# Nanobody substitutions against a DUF4287 domain-containing protein

The target is a DUF4287 domain-containing protein from Actinomycetes: MSFQAYLDNIETKTGRTPRQLIDEATEQGFDEKTKAGEILTWLSDAYGLGKGHGMAIVHVLKNGDRVGTEPEPLWLDGKASKPGR

The starting nanobody, numbered sequentially along its chain: QVQLAETGGGLVQPGGARTLSCAASESSFIMLYMGWYRQAPGKPRELVAEIEGKGSVWYGDSLKGRFTISRDNAANTVNLQMNNLAPEDTALYYCNALFTLNREMFDYWGQGTQVTVSS

A model of the two together, with the target as the first chain:
Amino acid sequence: MSFQAYLDNIETKTGRTPRQLIDEATEQGFDEKTKAGEILTWLSDAYGLGKGHGMAIVHVLKNGDRVGTEPEPLWLDGKASKPGR
Amino acid sequence: QVQLAETGGGLVQPGGARTLSCAASESSFIMLYMGWYRQAPGKPRELVAEIEGKGSVWYGDSLKGRFTISRDNAANTVNLQMNNLAPEDTALYYCNALFTLNREMFDYWGQGTQVTVSS
């Protein structure tokens, strides 16, 4: 399963895009230095996300929209708005 | 294919200490998280400790202060230092990890290593 599929499944489970979740996390005061456990607890309590899906959000919050050195960015703005449909 | 190998289990006296190690077979993956769960007979599996790719850690509620998780610089091995062990720590300890490579996600479990604290 791809990283993008994790993000798409998060939207299915929560009704929120990955960008919306990142924005909400930032409003909580979370940033790239926040312990992952705090962010995961919030995602679980507020949205029922499991650890695997929650860590996909944590990765994007801490590292941005890339996975390693991969050239293609992750899509954060919802499944319906993906470019090149 | 990534494999997780747990080592360090065995019999220990009450009050004793042990270090468990979990090694991934590949070092080219980006680690999202890696850590330890345990399961005692007749009980549900429970979180012990986890470390994530940027190095922050968190622990199961009842285990904080006695157990410490750390990561080797090579980034493919994590260690669980267990101190002041008691009979209630007797369990099968599982390594679990989530990795990514080339935008693919890999969720793996080890076969487990037994820690037995004599009563």

All structures and binding effects here are computed estimates that only experiments could confirm.

## W58K/T100I

Which way does predicted binding move with W58K/T100I?

Downward from the starting design, the first incumbent. Binder Trp58 in CDR2 originally covers target Gly37 and Leu40, while Thr100 in CDR3 meets target Phe3 and Val67. The variant has no reliable pose, but charged lysine is plausibly a poor replacement for a broad aromatic ring.

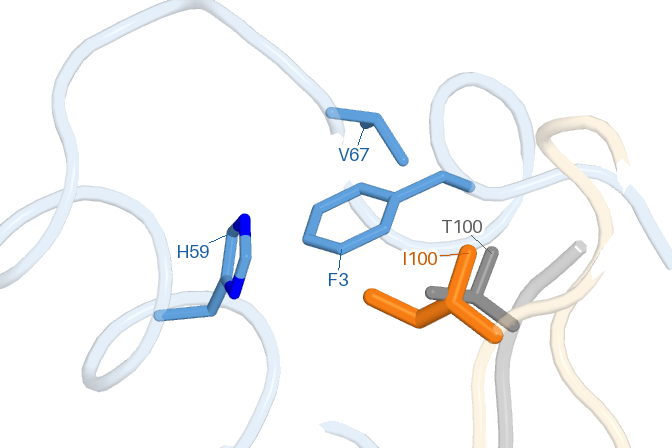
T100I with target Phe3, His59 and Val67 (old side chain gray, new orange, target blue). Dashes in these pictures mark polar contacts in a single prediction; some don't hold up in repeat predictions, and the text doesn't count them.

## W58Q/R103N

Is W58Q/R103N a predicted gain, loss or neutral change?

A large loss. The ring at 58 goes again, along with CDR3 Arg103, which lies against target Glu70 and Glu72 and hydrogen-bonds to the backbone of Glu72 and Pro73. Shorter, uncharged asparagine probably suits that acidic loop less well, though the variant's placement is uncertain.

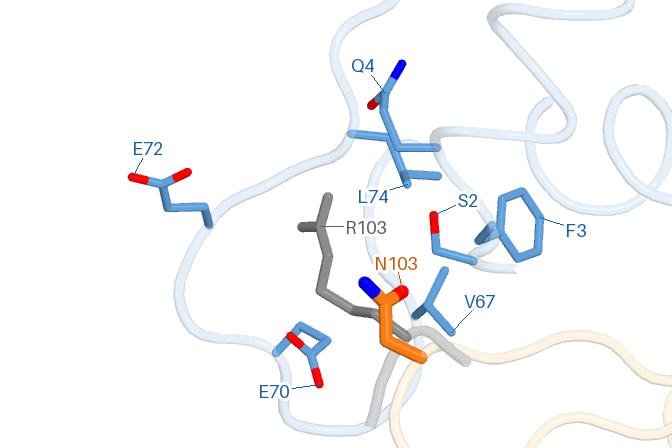
R103N with target Phe3, Glu70 and Glu72.

## K54R/N102G

Suppose K54R/N102G enters the binder. What happens to binding?

It is expected to weaken. In CDR2, Arg54 keeps lysine's contacts with target Lys62 and Asn63 and adds a backbone hydrogen bond to Lys62. CDR3 position 102 stays peripheral. Elsewhere, binder Leu32 leaves target Met55 and binder Leu98 leaves target Tyr6, which may outweigh the added bond.

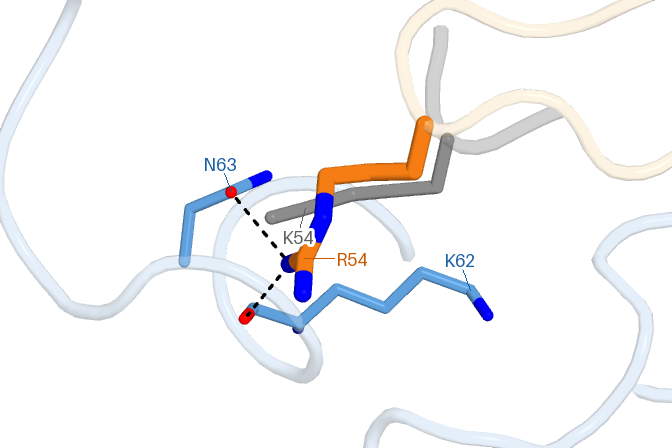
K54R with target Lys62 and Asn63.

## T100D/D107Y

Does T100D/D107Y outperform the incumbent in predicted binding?

No, it falls far short, with no dependable pose. Aspartate brings charge to a position facing nonpolar target Phe3 and Val67, a likely penalty. CDR3 Asp107 only grazes target Tyr6 in the incumbent, and the effect of enlarging it is unresolved.

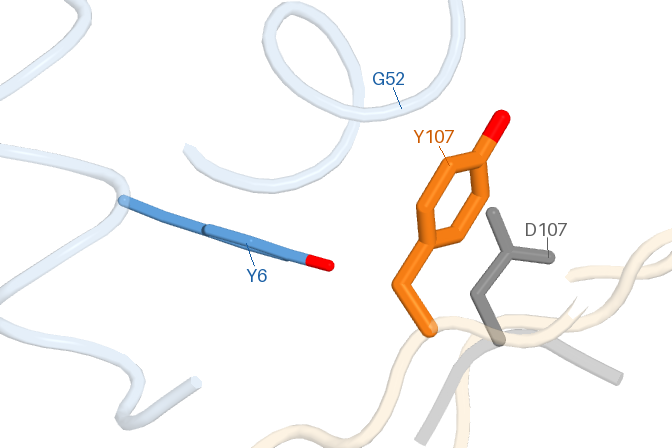
D107Y with target Tyr6 and Gly52.

## K54G/V57T/E104Y

Where does K54G/V57T/E104Y take predicted binding?

Downward. Glycine gives up Lys54's contacts with target Lys62 and Asn63, a possible cause. CDR2 position 57 stays off the target, and CDR3 Tyr104 rests against target Ser2 just as glutamate does. Binder Leu32 newly reaches target His59, without rescuing the design.

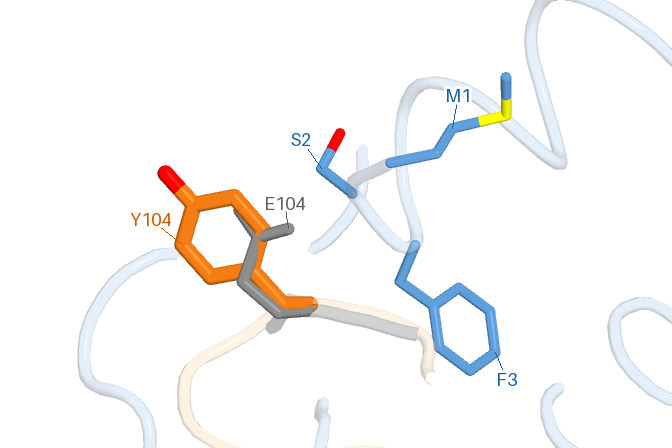
E104Y with target Met1, Ser2 and Phe3.

## I30T/Y33W

Does I30T/Y33W count as a gain, a loss or neutral for modelled binding?

A large loss. In the incumbent's CDR1, Ile30 touches target Val67, and Tyr33 sits against target Lys51 and Met55. Threonine offers less nonpolar surface and tryptophan may crowd the helix, but no trustworthy pose supports either explanation.

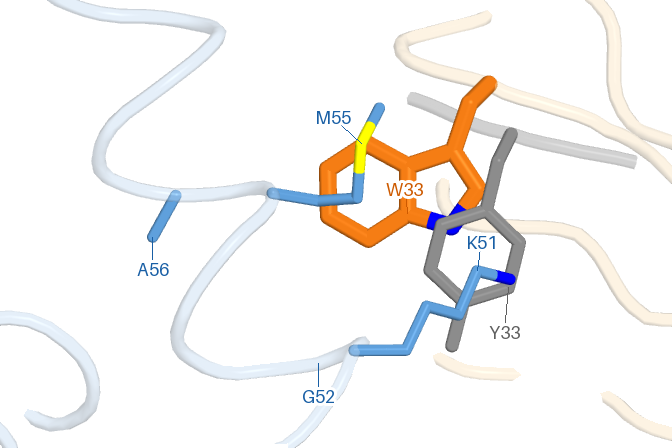
Y33W with target Lys51, Gly52 and Met55.

## E52F/S56E

What happens to binding if E52F/S56E is introduced?

It is predicted to improve, making this the incumbent. In CDR2, Phe52 keeps glutamate's contacts with target Ala36 and Met55 and adds Leu40. Glu56 takes over the salt bridge to target Lys62 while preserving serine's contact with Lys35 and hydrogen bond to the Ala36 backbone. The pair seems to sort the chemistry better, with a ring on the nonpolar patch and an acid near the lysines.

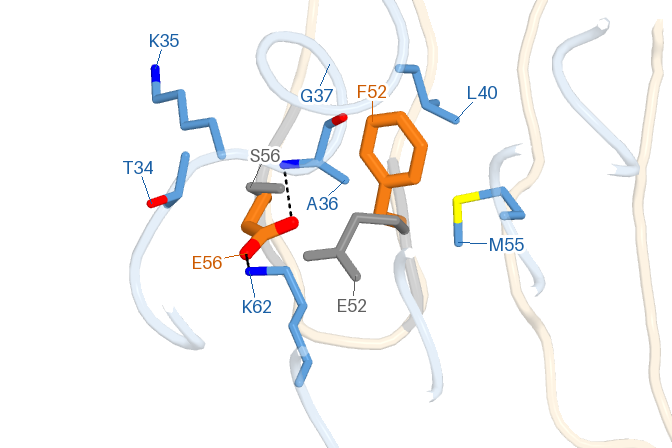
E52F/S56E with target Lys35, Ala36, Leu40, Met55 and Lys62.

## F29L/F52L

Is F29L/F52L expected to bind better than the incumbent?

Yes, and both substitutions carry forward. Leu52 retains target Ala36 and Met55 but releases Leu40. Binder Glu56 gains a hydrogen bond to the target Gly37 backbone, and binder Leu32 and Leu98 reach target His59 and Tyr6, though some other contacts lapse. Smaller leucine may let the loops settle differently. CDR1 position 29 makes no lasting contact but could contribute indirectly.

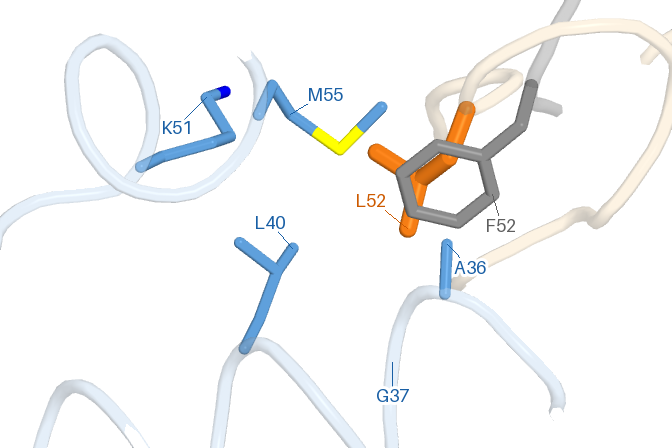
F52L with target Ala36, Leu40 and Met55.

## M31I/T100I/N102G

In which direction does M31I/T100I/N102G shift predicted binding?

Upward, giving a new incumbent. Ile100 keeps target Phe3 and trades Val67 for His59, and its nonpolar side chain plausibly suits those rings. CDR1 position 31 stays off the target, Gly102 only skims it, and binder Glu104 gains a hydrogen bond to the target Met1 backbone. T100I and N102G each appeared in a losing design, so their partners or background evidently matter.

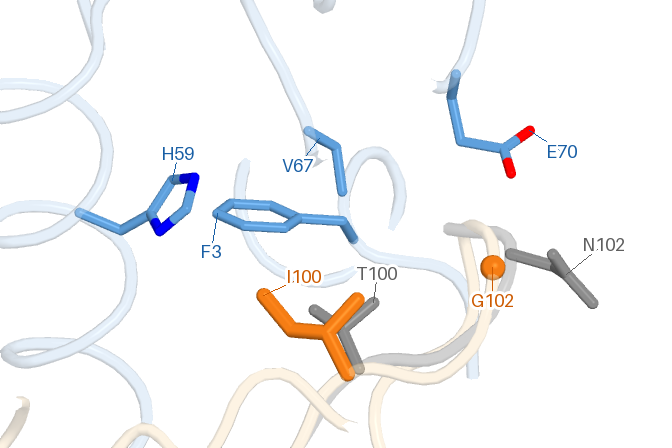
T100I/N102G with target Phe3, His59, Val67 and Glu70.

## Y33V/L52D/R103K

Gain, loss or neutral: what is the prediction for Y33V/L52D/R103K?

Loss. Val33 still meets target Lys51 and Met55, but charged Asp52 only brushes target Ala36, where leucine sits snugly. Lys103 keeps target Glu70 and the backbone bond to Phe3, yet loses Glu72. Positive charge alone apparently does not reproduce arginine's contacts, though any of the substitutions could be responsible.

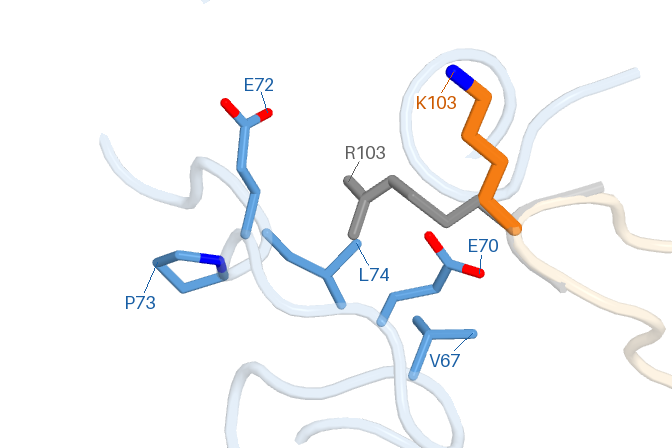
R103K with target Glu70, Glu72 and Pro73.

## Y33W/I100L

Suppose the binder receives Y33W/I100L. How does binding respond?

It is expected to weaken sharply. Trp33 keeps target Lys51 and Met55 and extends onto Gly52, which binder Leu98 no longer touches. Leu100 retains target Phe3 but swaps His59 for Val67. Both designs with Trp33 fare much worse, suggesting that the larger ring crowds this spot.

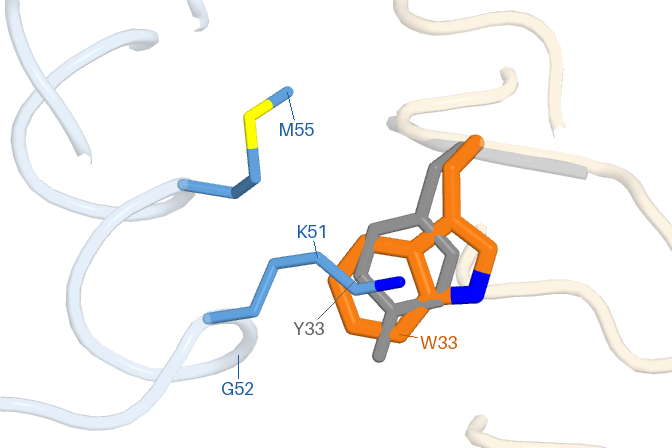
Y33W with target Lys51, Gly52 and Met55.

## I30F/R103I

Does I30F/R103I beat the incumbent in modelled binding?

No, it underperforms. Phe30 reaches target His59, whereas isoleucine merely grazes Gly68. Ile103 preserves target Glu70 and the backbone bond to Phe3 but loses Glu72, as lysine does. An uncharged side chain probably matches this acidic loop poorly.

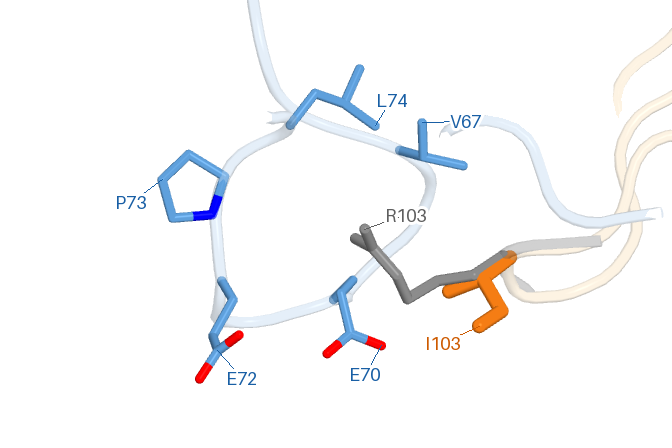
R103I with target Glu70, Glu72 and Pro73.

## I100V/M105I

Which way does predicted binding go with I100V/M105I?

It stays about level, and the incumbent remains. Val100 holds target Phe3 but loses His59, which binder Leu32 picks up. In CDR3, Ile105 keeps methionine's contacts with target Phe3 and Tyr6 and its backbone bond to Met1, now also resting against Met1. These conservative nonpolar swaps appear tolerated together.

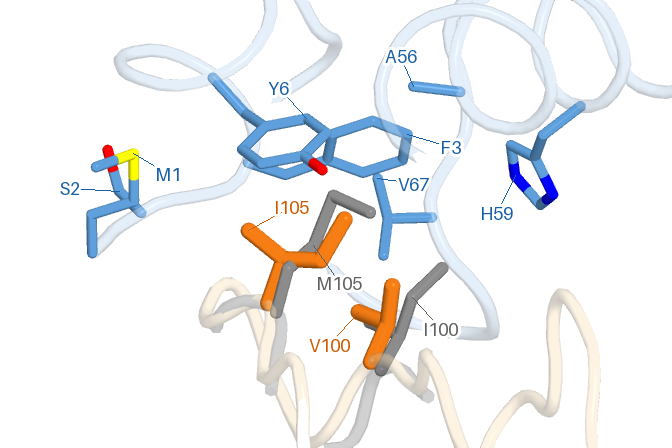
I100V/M105I with target Met1, Phe3, Tyr6 and His59.

## E56W/I100L

Is the computed effect of E56W/I100L a gain, a loss or neutral?

A loss. Trp56 spreads over target Lys35, Gly37 and Glu38 but forfeits glutamate's hydrogen bonds to the Ala36 and Gly37 backbone. Added bulk seems a poor trade for those bonds. Leu100 again exchanges target His59 for Val67 and may share the blame.

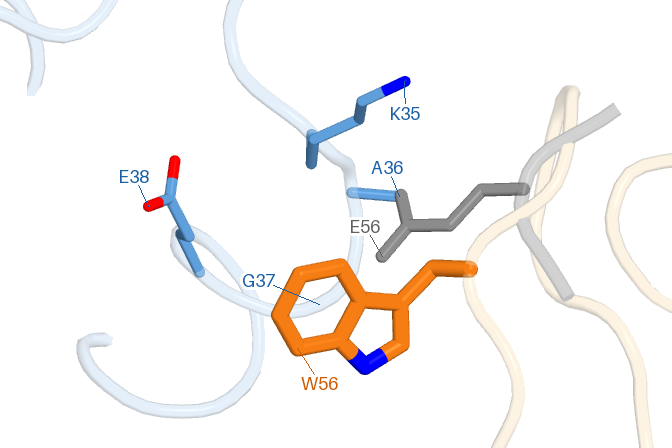
E56W with target Lys35, Ala36, Gly37 and Glu38.

## I30V/L32V

What would I30V/L32V do to binding?

It is predicted to weaken greatly. In CDR1, Val30 loses a faint touch on target Gly68, while Val32 still meets target Met55. Binder Leu98 and Arg103 lose target Gly52 and Glu72, respectively. These modest contact changes do not fully explain so large a drop.

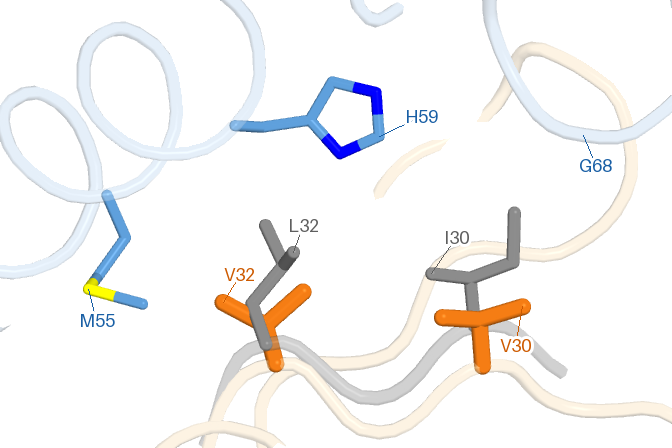
I30V/L32V with target Met55, His59 and Gly68.

## L98G/G102R

Does L98G/G102R surpass the incumbent in predicted binding?

No, it does worse. Glycine removes the CDR3 side chain that covers target Gly52, probably leaving a gap. Arg102 only skims target Val67 and Glu70, as glycine does, and forms no salt bridge.

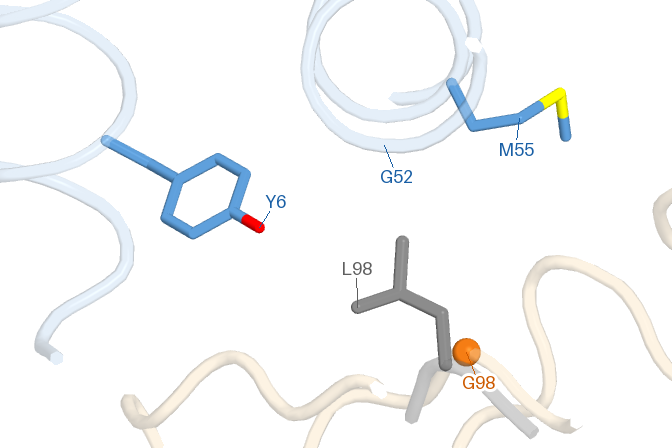
L98G with target Tyr6, Gly52 and Met55.

## The final design

The best design carries F29L/M31I/E52L/S56E/T100I/N102G: QVQLAETGGGLVQPGGARTLSCAASESSLIILYMGWYRQAPGKPRELVAEILGKGEVWYGDSLKGRFTISRDNAANTVNLQMNNLAPEDTALYYCNALFILGREMFDYWGQGTQVTVSS

Its predicted binding is far better than the starting design's, and its modelled interface is moderately confident.

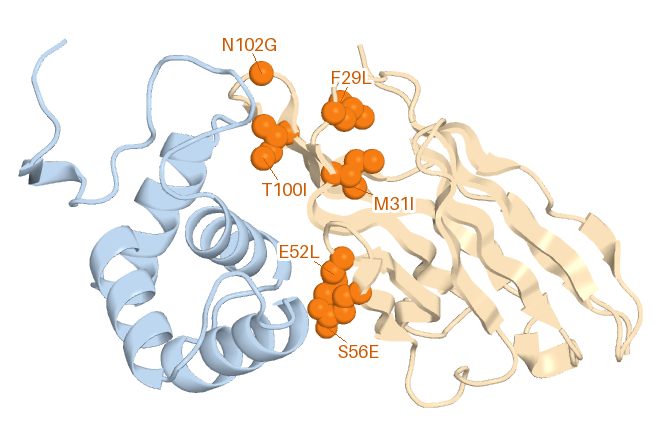
The final complex, with the target pale blue, the binder pale orange and changed side chains as orange spheres.

## What this target wants

The predictions favor nonpolar coverage of the target's helices: binder Leu32 and Tyr33 on Met55, Leu52 on Ala36, Trp58 on Gly37 and Leu40, and Leu98 on Gly52. Near target Phe3, they favor isoleucine at binder position 100 and methionine at 105, with the Val100/Ile105 pair about equivalent.

The favored polar anchors are binder Glu56 on the target's Ala36 and Gly37 backbone, Arg103 along Glu70 and Glu72, and backbone hydrogen bonds from binder residues 103 and 105 to target Phe3 and Met1. Binder Tyr37 and Glu50 engage target Lys51 but are never varied.

The predictions argue against tryptophan at binder positions 33 or 56, aspartate at 52 or 100, leucine at 100, shortening 30 and 32 together, and replacing Trp58, Leu98 or Arg103. Every design combines substitutions, so each single-position preference remains an inference.